Side-chain swaps in a minibinder against a resolvase HTH domain-containing protein

The target, a resolvase HTH domain-containing protein from an Acidobacteriota bacterium, presents a chemically mixed site. Its strands offer nonpolar side chains and backbone hydrogen-bonding groups, while the adjoining helical surface intersperses nonpolar residues with charges of both signs. A binder has to cover the greasy parts without stranding polar groups away from water.

Target sequence: MGAMATMYGTEIKHRAPRGSVTREKVAELLAQGKTANQIATALGCTTPPVYSRLKEIRVNPIVAPLTLDSIAAQKRQLEEQQQRLHEQLKQLAANEERLLEAKRLKLNPITFKNVPGVFVSQDGQGMSFRLEDFAELITKGGEYLASRQERVQ

Starting binder sequence: MSFKEEMDKEFKELGLPPPPGGSSLEDIAKNMLKTLEEKKKEAAKSKEKFNKYDLASLIMKNYIRVAKYAKSLEEAESEFETALRLIKAILNN

Here is the predicted structure of the unmutated complex.
Amino acid sequence: MGAMATMYGTEIKHRAPRGSVTREKVAELLAQGKTANQIATALGCTTPPVYSRLKEIRVNPIVAPLTLDSIAAQKRQLEEQQQRLHEQLKQLAANEERLLEAKRLKLNPITFKNVPGVFVSQDGQGMSFRLEDFAELITKGGEYLASRQERVQ
Amino acid sequence: MSFKEEMDKEFKELGLPPPPGGSSLEDIAKNMLKTLEEKKKEAAKSKEKFNKYDLASLIMKNYIRVAKYAKSLEEAESEFETALRLIKAILNN
Repeated sequence: MGAMATMYGTEIKHRAPRGSVTREKVAELLAQGKTANQIATALGCTTPPVYSRLKEIRVNPIVAPLTLDSIAAQKRQLEEQQQRLHEQLKQLAANEERLLEAKRLKLNPITFKNVPGVFVSQDGQGMSFRLEDFAELITKGGEYLASRQERVQ
Repeated sequence: MSFKEEMDKEFKELGLPPPPGGSSLEDIAKNMLKTLEEKKKEAAKSKEKFNKYDLASLIMKNYIRVAKYAKSLEEAESEFETALRLIKAILNN
């Protein structure tokens, strides 16, 4: 589809001039969060030239001009982002430690009137034992585990 | 799910008769111990080296001994549920 009619001094079949809809103007309005339709309205043009410039920007993105001020601003922004990420990692590490500690098996000494005992807990659930009964549980639990190993063999 | 509904489910999973309606927690625990002791005697007739019902009975005996020191019914129920999970792990491997 390439045939074109040429007419001097009257309507000519052509695309909007490149100089009137530039990558820089489109990129500026895009950075403001405008849609292609809003950009076309702001520039006083139709949408096809705006889409052409958006395609060019996607292939070859416009980079902010390099000045000492713009470099200093970018460095500050990156340092702030790094600080925020560091704080987030610190918070995640603290949360991870709390969750791992909650999952640990805990033994807390207790007393039943005059009888020594232990509260055994894990993950917010627990059971109280007389110390003598807990010792017997450990002994018999070891025997149970040994017998289970022999069956698997 | 209510405590009773959970207990009925746990007893079924253990192959044990469900506790009667209206039973106290103490009566439920004693009835379960009785059943575990009966199964312990049955398992003792086999010549297996380890009687898993002996260990399960120990857990329930301990629960009954210490449950009276619970600060609330909720605490006693929570510890019973923990005891059941230990017993289930032992009996089901």

All structures and effects on binding here are estimates from a structure prediction model, and none has been measured. The 93-residue minibinder meets the site mainly through helices 3 and 4. Each step alters the working design, the best one so far. Residues belong to the binder unless assigned to the target.

1. Lys68Glu reverses a charge on helix 3, where the lysine has no lasting target contact. Swapped into the working design, it leaves predicted binding essentially unaltered. The glutamate finds no partner either, which probably explains the indifference, and the swap is set aside.

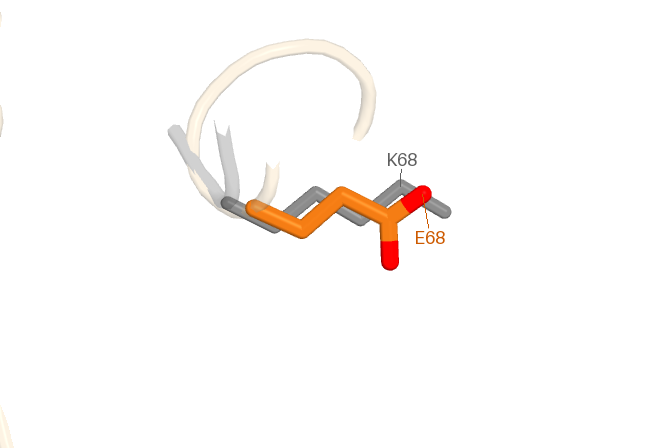
Lys68Glu, with no target residue near enough to draw; close-ups show the old side chain in gray, the new in orange and target residues in blue. Only one of the repeated predictions is pictured each time, with dashes for its possible hydrogen bonds; the discussion ignores those that don't recur across predictions.

2. Tyr69Trp enlarges a helix 3 ring that rests on target Phe112. The predicted effect on binding is favorable. Tryptophan keeps that contact and reaches target Lys113, its broader ring plausibly covering more of the strand surface. Elsewhere, the Asn93 backbone gains a hydrogen bond to target Tyr144. The swap is carried forward.

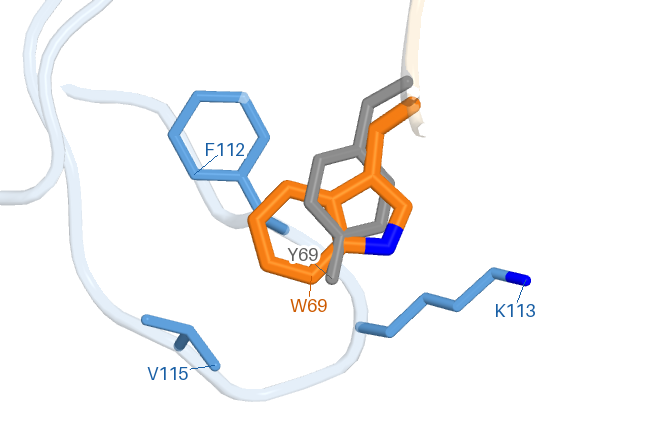
Tyr69Trp with target Phe112, Lys113 and Val115.

3. Asp54Pro replaces a helix 3 aspartate that lies against target Lys140 and forms a salt bridge with it. The swap strongly disfavors binding in the model, and no reliable complex emerges. Proline removes the charge and lacks the backbone NH that a helix needs, so either loss could be responsible. Asp54 stays.

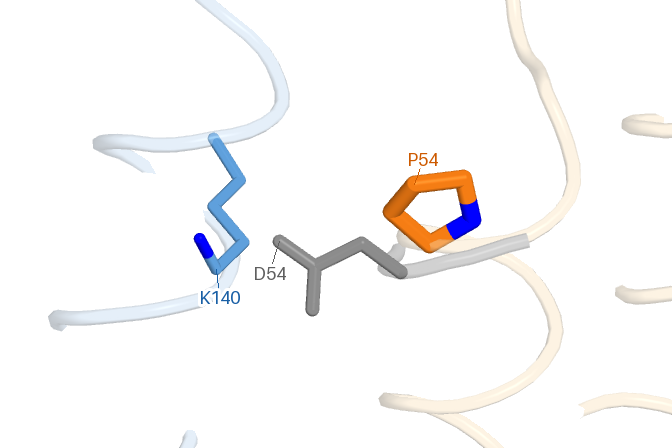
Asp54Pro with target Lys140.

4. Leu55Tyr alters a helix 3 residue touching target Leu137 and Lys140. Should the binder carry it, predicted affinity holds about steady. Tyrosine retains both contacts, adds target Gly141 and hydrogen-bonds to the backbone of target Leu137. Asp54 and Arg65 each lose some packing, perhaps offsetting these gains. Leu55 is retained.

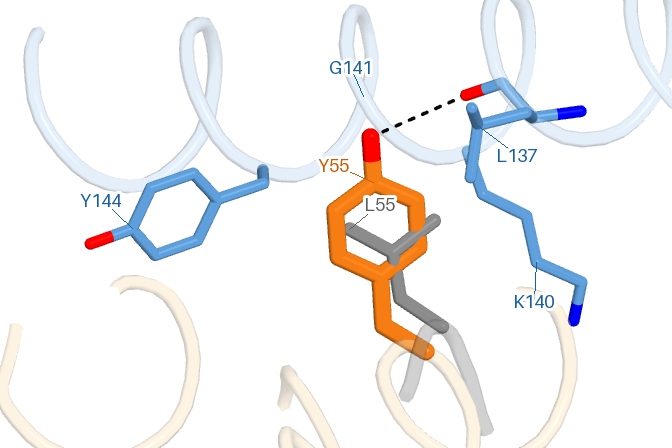
Leu55Tyr with target Leu137, Lys140, Gly141 and Tyr144.

5. Lys52Ser shortens a helix 3 side chain that only grazes target Tyr144. Given this swap, the model expects much the same binding. Serine grazes the same ring, suggesting that the lysine contributes little, and the Asn93 hydrogen bond to that target residue disappears. The working design is unchanged.

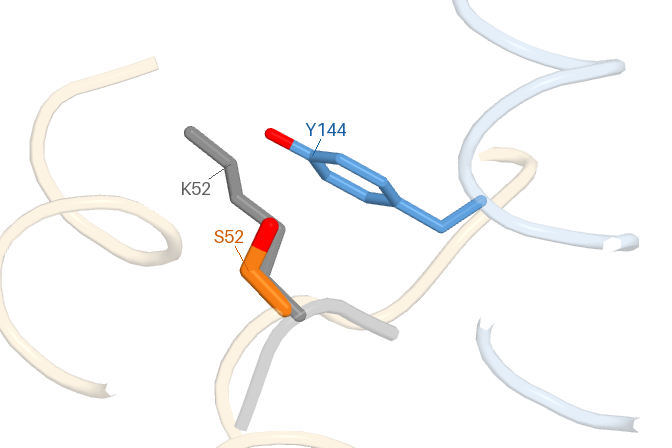
Lys52Ser with target Tyr144.

6. Glu79Leu replaces a helix 4 glutamate that contacts target Met127 and Ser128, hydrogen-bonding to both the backbone and side chain of the serine. The change severely impairs predicted binding, leaving no trustworthy pose. Leucine cannot make these hydrogen bonds and would likely leave the strand's polar groups unsatisfied. Glu79 stays.

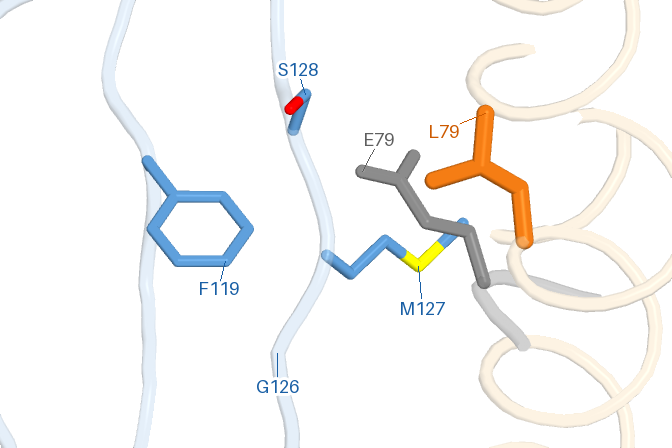
Glu79Leu with target Phe119, Gly126, Met127 and Ser128.

7. Asn62Tyr + Glu79Asn + Ala83Tyr + Arg85Tyr spans both helices. Asn62 hydrogen-bonds to the backbone of target Ser128 and Arg130 and touches target Phe129 and Asp133. Glu79 holds target Ser128, Ala83 meets target Met127, and Arg85 hydrogen-bonds to target Gln125. The predicted effect is highly unfavorable, and the binder cannot be placed with confidence. Crowding by three new rings and lost hydrogen bonds are both plausible causes, but no single swap can be blamed. All are discarded.

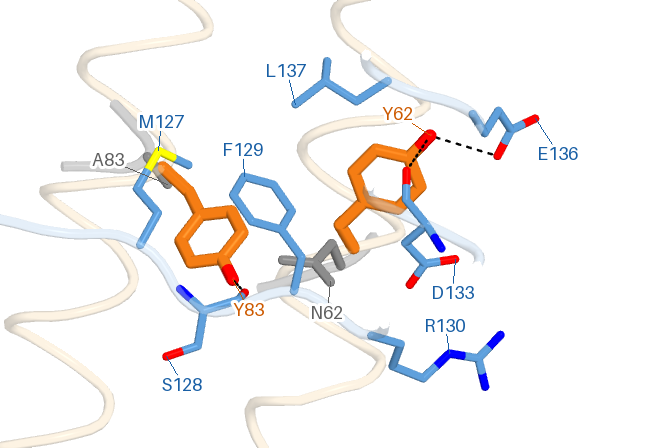
Asn62Tyr and Ala83Tyr with target Met127, Ser128, Phe129, Arg130, Asp133, Glu136 and Leu137.

8. Val66Ala trims a helix 3 residue nestled against target Phe112, Ser128 and Phe129. This disfavors binding in the model, which settles on no dependable pose. A lone methyl group probably underfills the space beside the target's aromatic rings. Val66 is retained.

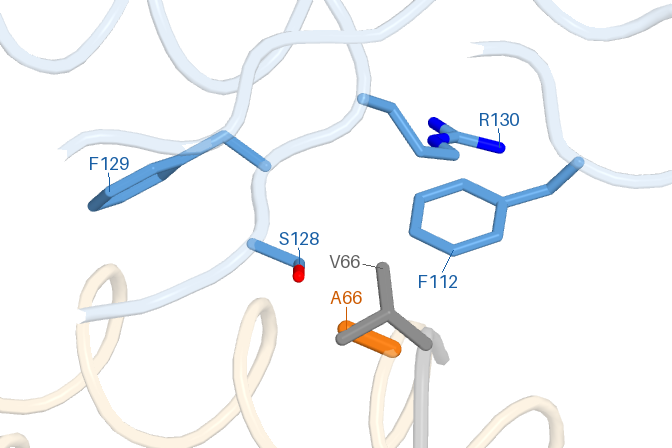
Val66Ala with target Phe112, Ser128, Phe129 and Arg130.

9. Ile90Asp puts a charge on helix 4, where isoleucine just brushes target Tyr144. With this swap, predicted affinity falls steeply and the binding mode is uncertain. So faint a contact does not explain the result; the isoleucine may instead support the binder's own fold. Ile90 stays.

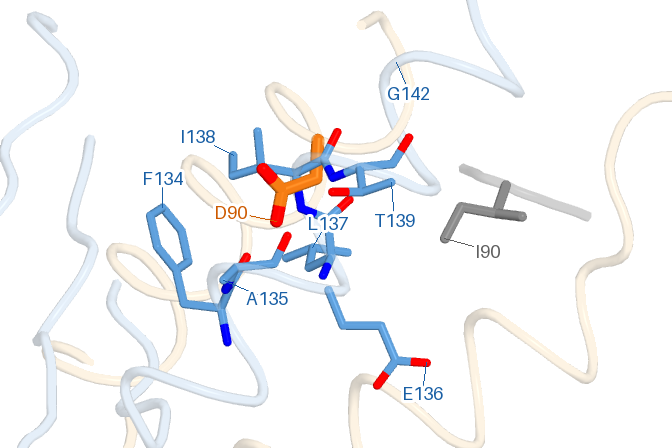
Ile90Asp laid onto the earlier design's pose, with target Phe134 through Thr139 and Gly142.

10. Asn62Ser shrinks the helix 3 residue that hydrogen-bonds to the backbone of target Ser128 and Arg130. The model expects improved binding. Serine gives up both bonds but still touches target Phe129 and Asp133. Leu58 gains packing against target Lys140 and Arg65 against target Asp133, while Asn93 loses its bond to target Tyr144. A smaller side chain may let the helix seat more snugly. The swap joins the working design.

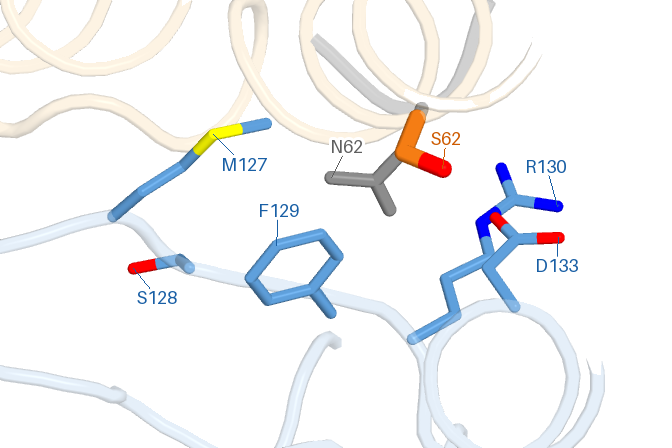
Asn62Ser with target Met127, Ser128, Phe129, Arg130 and Asp133.

11. Glu79Asp removes one methylene from the helix 4 carboxylate that hydrogen-bonds to target Ser128. The change impairs predicted binding. Aspartate only skims target Phe119, Gly126, Met127 and Ser128, and the hydrogen bonds are gone. Taken with step 6, this suggests that the position needs both polar acceptors and sufficient reach. Glu79 remains.

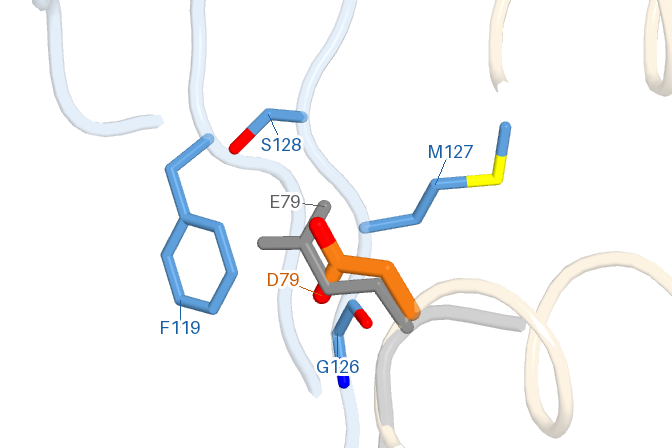
Glu79Asp with target Phe119, Gly126, Met127 and Ser128.

12. Tyr63Ile replaces a helix 3 ring in marginal contact with target Met127. The computed effect on binding is very unfavorable, with no credible pose. The target contacts offer little explanation, though the ring might brace the binder's helices. Tyr63 is retained.

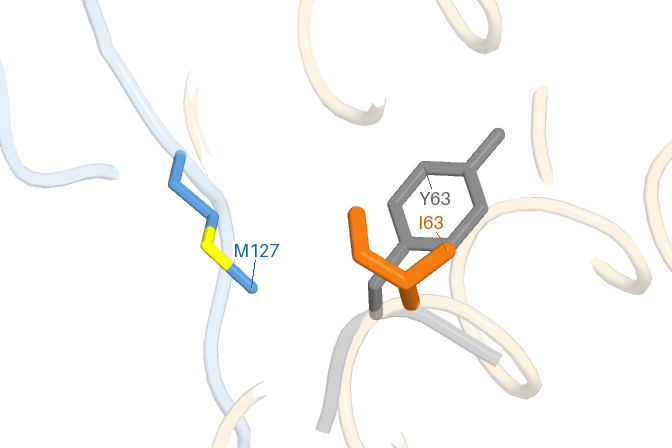
Tyr63Ile with target Met127.

13. Leu55Asp alters the helix 3 leucine, now lying against target Leu137, Lys140 and Tyr144. It heavily disfavors predicted binding, and no convincing complex forms. Since tyrosine is tolerated here, the likely problem is exchanging nonpolar bulk for a short, charged group that is costly to bury, even near a lysine. Leu55 stays.

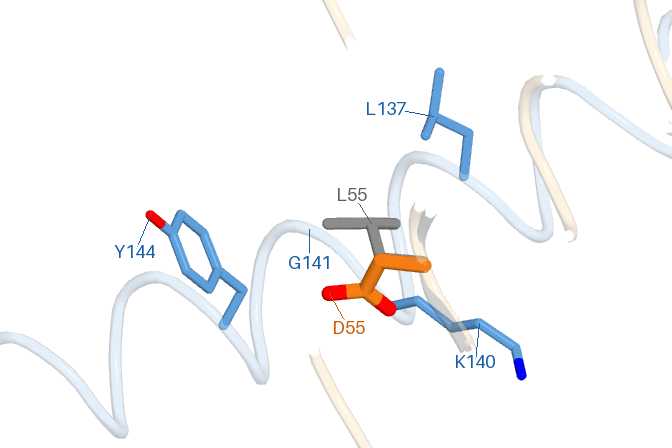
Leu55Asp laid onto the earlier design's pose, with target Leu137, Lys140, Gly141 and Tyr144.

14. Asn51Gln lengthens a helix 3 amide that has no persistent target contact. Should the binder carry it, predicted affinity rises. Glutamine reaches target Tyr144, and contacts form between Glu48 and target Arg151, Leu55 and target Gly141, and Ile59 and target Phe129. Lys49 loses its salt bridge to target Glu150, and Phe50 leaves target Glu143 and Tyr144. The benefit may therefore reflect a resettling of this end of the helix. The swap is carried forward.

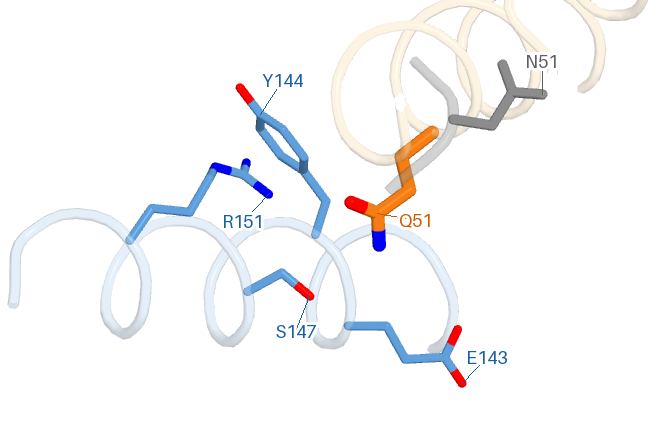
Asn51Gln with target Glu143, Tyr144, Ser147 and Arg151.

15. Val66Thr introduces a hydroxyl on helix 3, where valine meets target Phe112, Ser128 and Phe129. The model expects roughly unaltered binding. Threonine preserves these contacts, although Ser62 slips off target Asp133. Unlike alanine, it keeps valine's branched shape, which seems to matter more than being wholly nonpolar. The working design is unchanged.

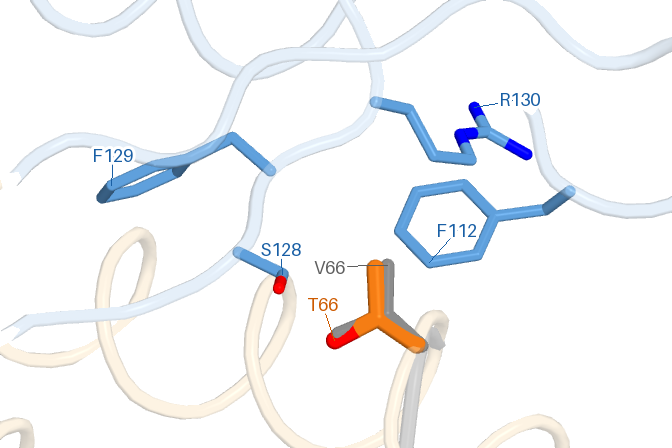
Val66Thr with target Phe112, Ser128, Phe129 and Arg130.

16. Lys52Arg + Val66Thr + Lys68Glu + Asn93Ala combines helix 3 swaps with one in the terminal loop. Beforehand, Lys52 rests on target Tyr144, Val66 meets target Phe112, Ser128 and Phe129, Lys68 has no steady partner, and the Asn93 backbone hydrogen-bonds to target Tyr144 and Arg148. Together the swaps boost predicted binding. Arg52 hydrogen-bonds to target Tyr144, despite the like charge of target Arg148 nearby. Thr66 bonds to the backbone of target Ser128 and leaves target Phe112, which Glu68 now touches, while Ala93 keeps only glancing contacts. Arg65 gains a salt bridge to target Glu132 and a backbone hydrogen bond to target Arg130, and Trp69 trades target Lys113 for Ile110. The new polar contacts may outweigh those lost, but no one swap earns the credit: Val66Thr and Lys68Glu are each neutral alone in earlier steps, and the others are untested singly. All four are adopted.

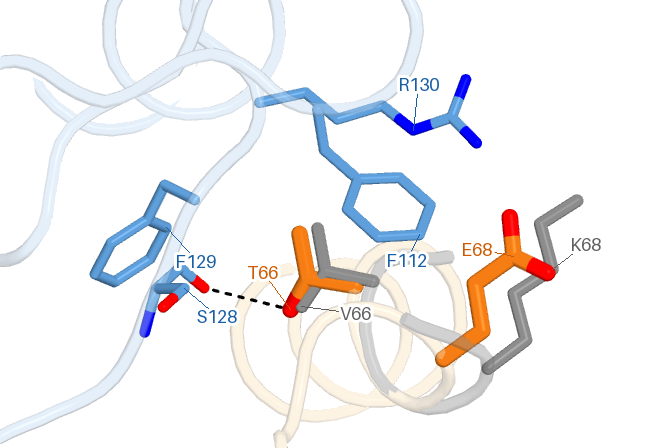
Val66Thr and Lys68Glu with target Phe112, Ser128, Phe129 and Arg130.

17. Glu48Ala removes a helix 3 carboxylate that lies against target Arg151 in a salt bridge. No appreciable effect on binding is predicted. Alanine merely brushes target Tyr144 and Arg151, and Arg52 is no longer close to target Arg148. The peripheral salt bridge may be worth little, or eased repulsion may compensate for its loss. Glu48 is retained.

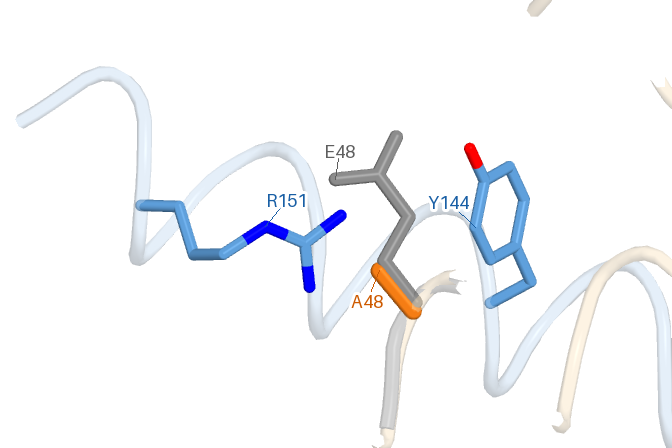
Glu48Ala with target Tyr144 and Arg151.

The best design overall is that of step 16, carrying Asn51Gln + Lys52Arg + Asn62Ser + Val66Thr + Lys68Glu + Tyr69Trp + Asn93Ala. It is predicted to bind far better than the starting design, with a confidently modelled interface.

Final binder sequence: MSFKEEMDKEFKELGLPPPPGGSSLEDIAKNMLKTLEEKKKEAAKSKEKFQRYDLASLIMKSYIRTAEWAKSLEEAESEFETALRLIKAILNA

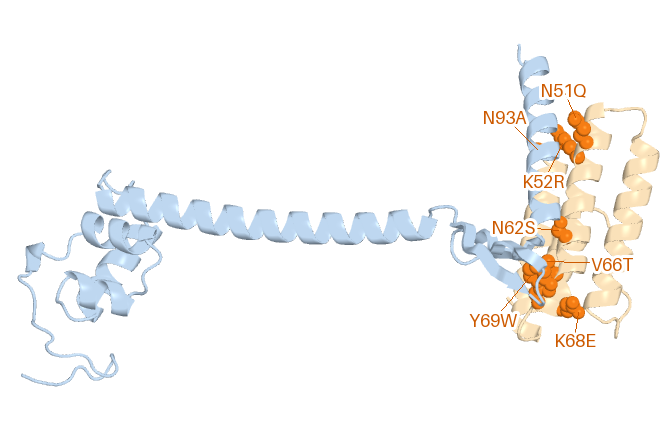
The whole final complex, with the target in pale blue, the binder in pale orange and side chains that differ from the start as orange spheres.

Along the target's strands, the predictions favor a broad aromatic ring at binder position 69 over target Phe112, a branched valine or threonine at 66, and a small serine at 62 beside target Phe129. On helix 4 they favor a full-length glutamate at 79 to hydrogen-bond with target Ser128. Against the target's helical surface, they favor uncharged bulk at 55 near target Leu137 and a glutamine at 51 that reaches target Tyr144. Asp54 and Arg65 supply salt bridges in the final model, though their charges are never tested in isolation, while the one from Glu48 appears dispensable. The predictions argue against proline at 54, aspartate at 55 or 90, alanine at 66, a shorter or nonpolar side chain at 79, and isoleucine in place of Tyr63.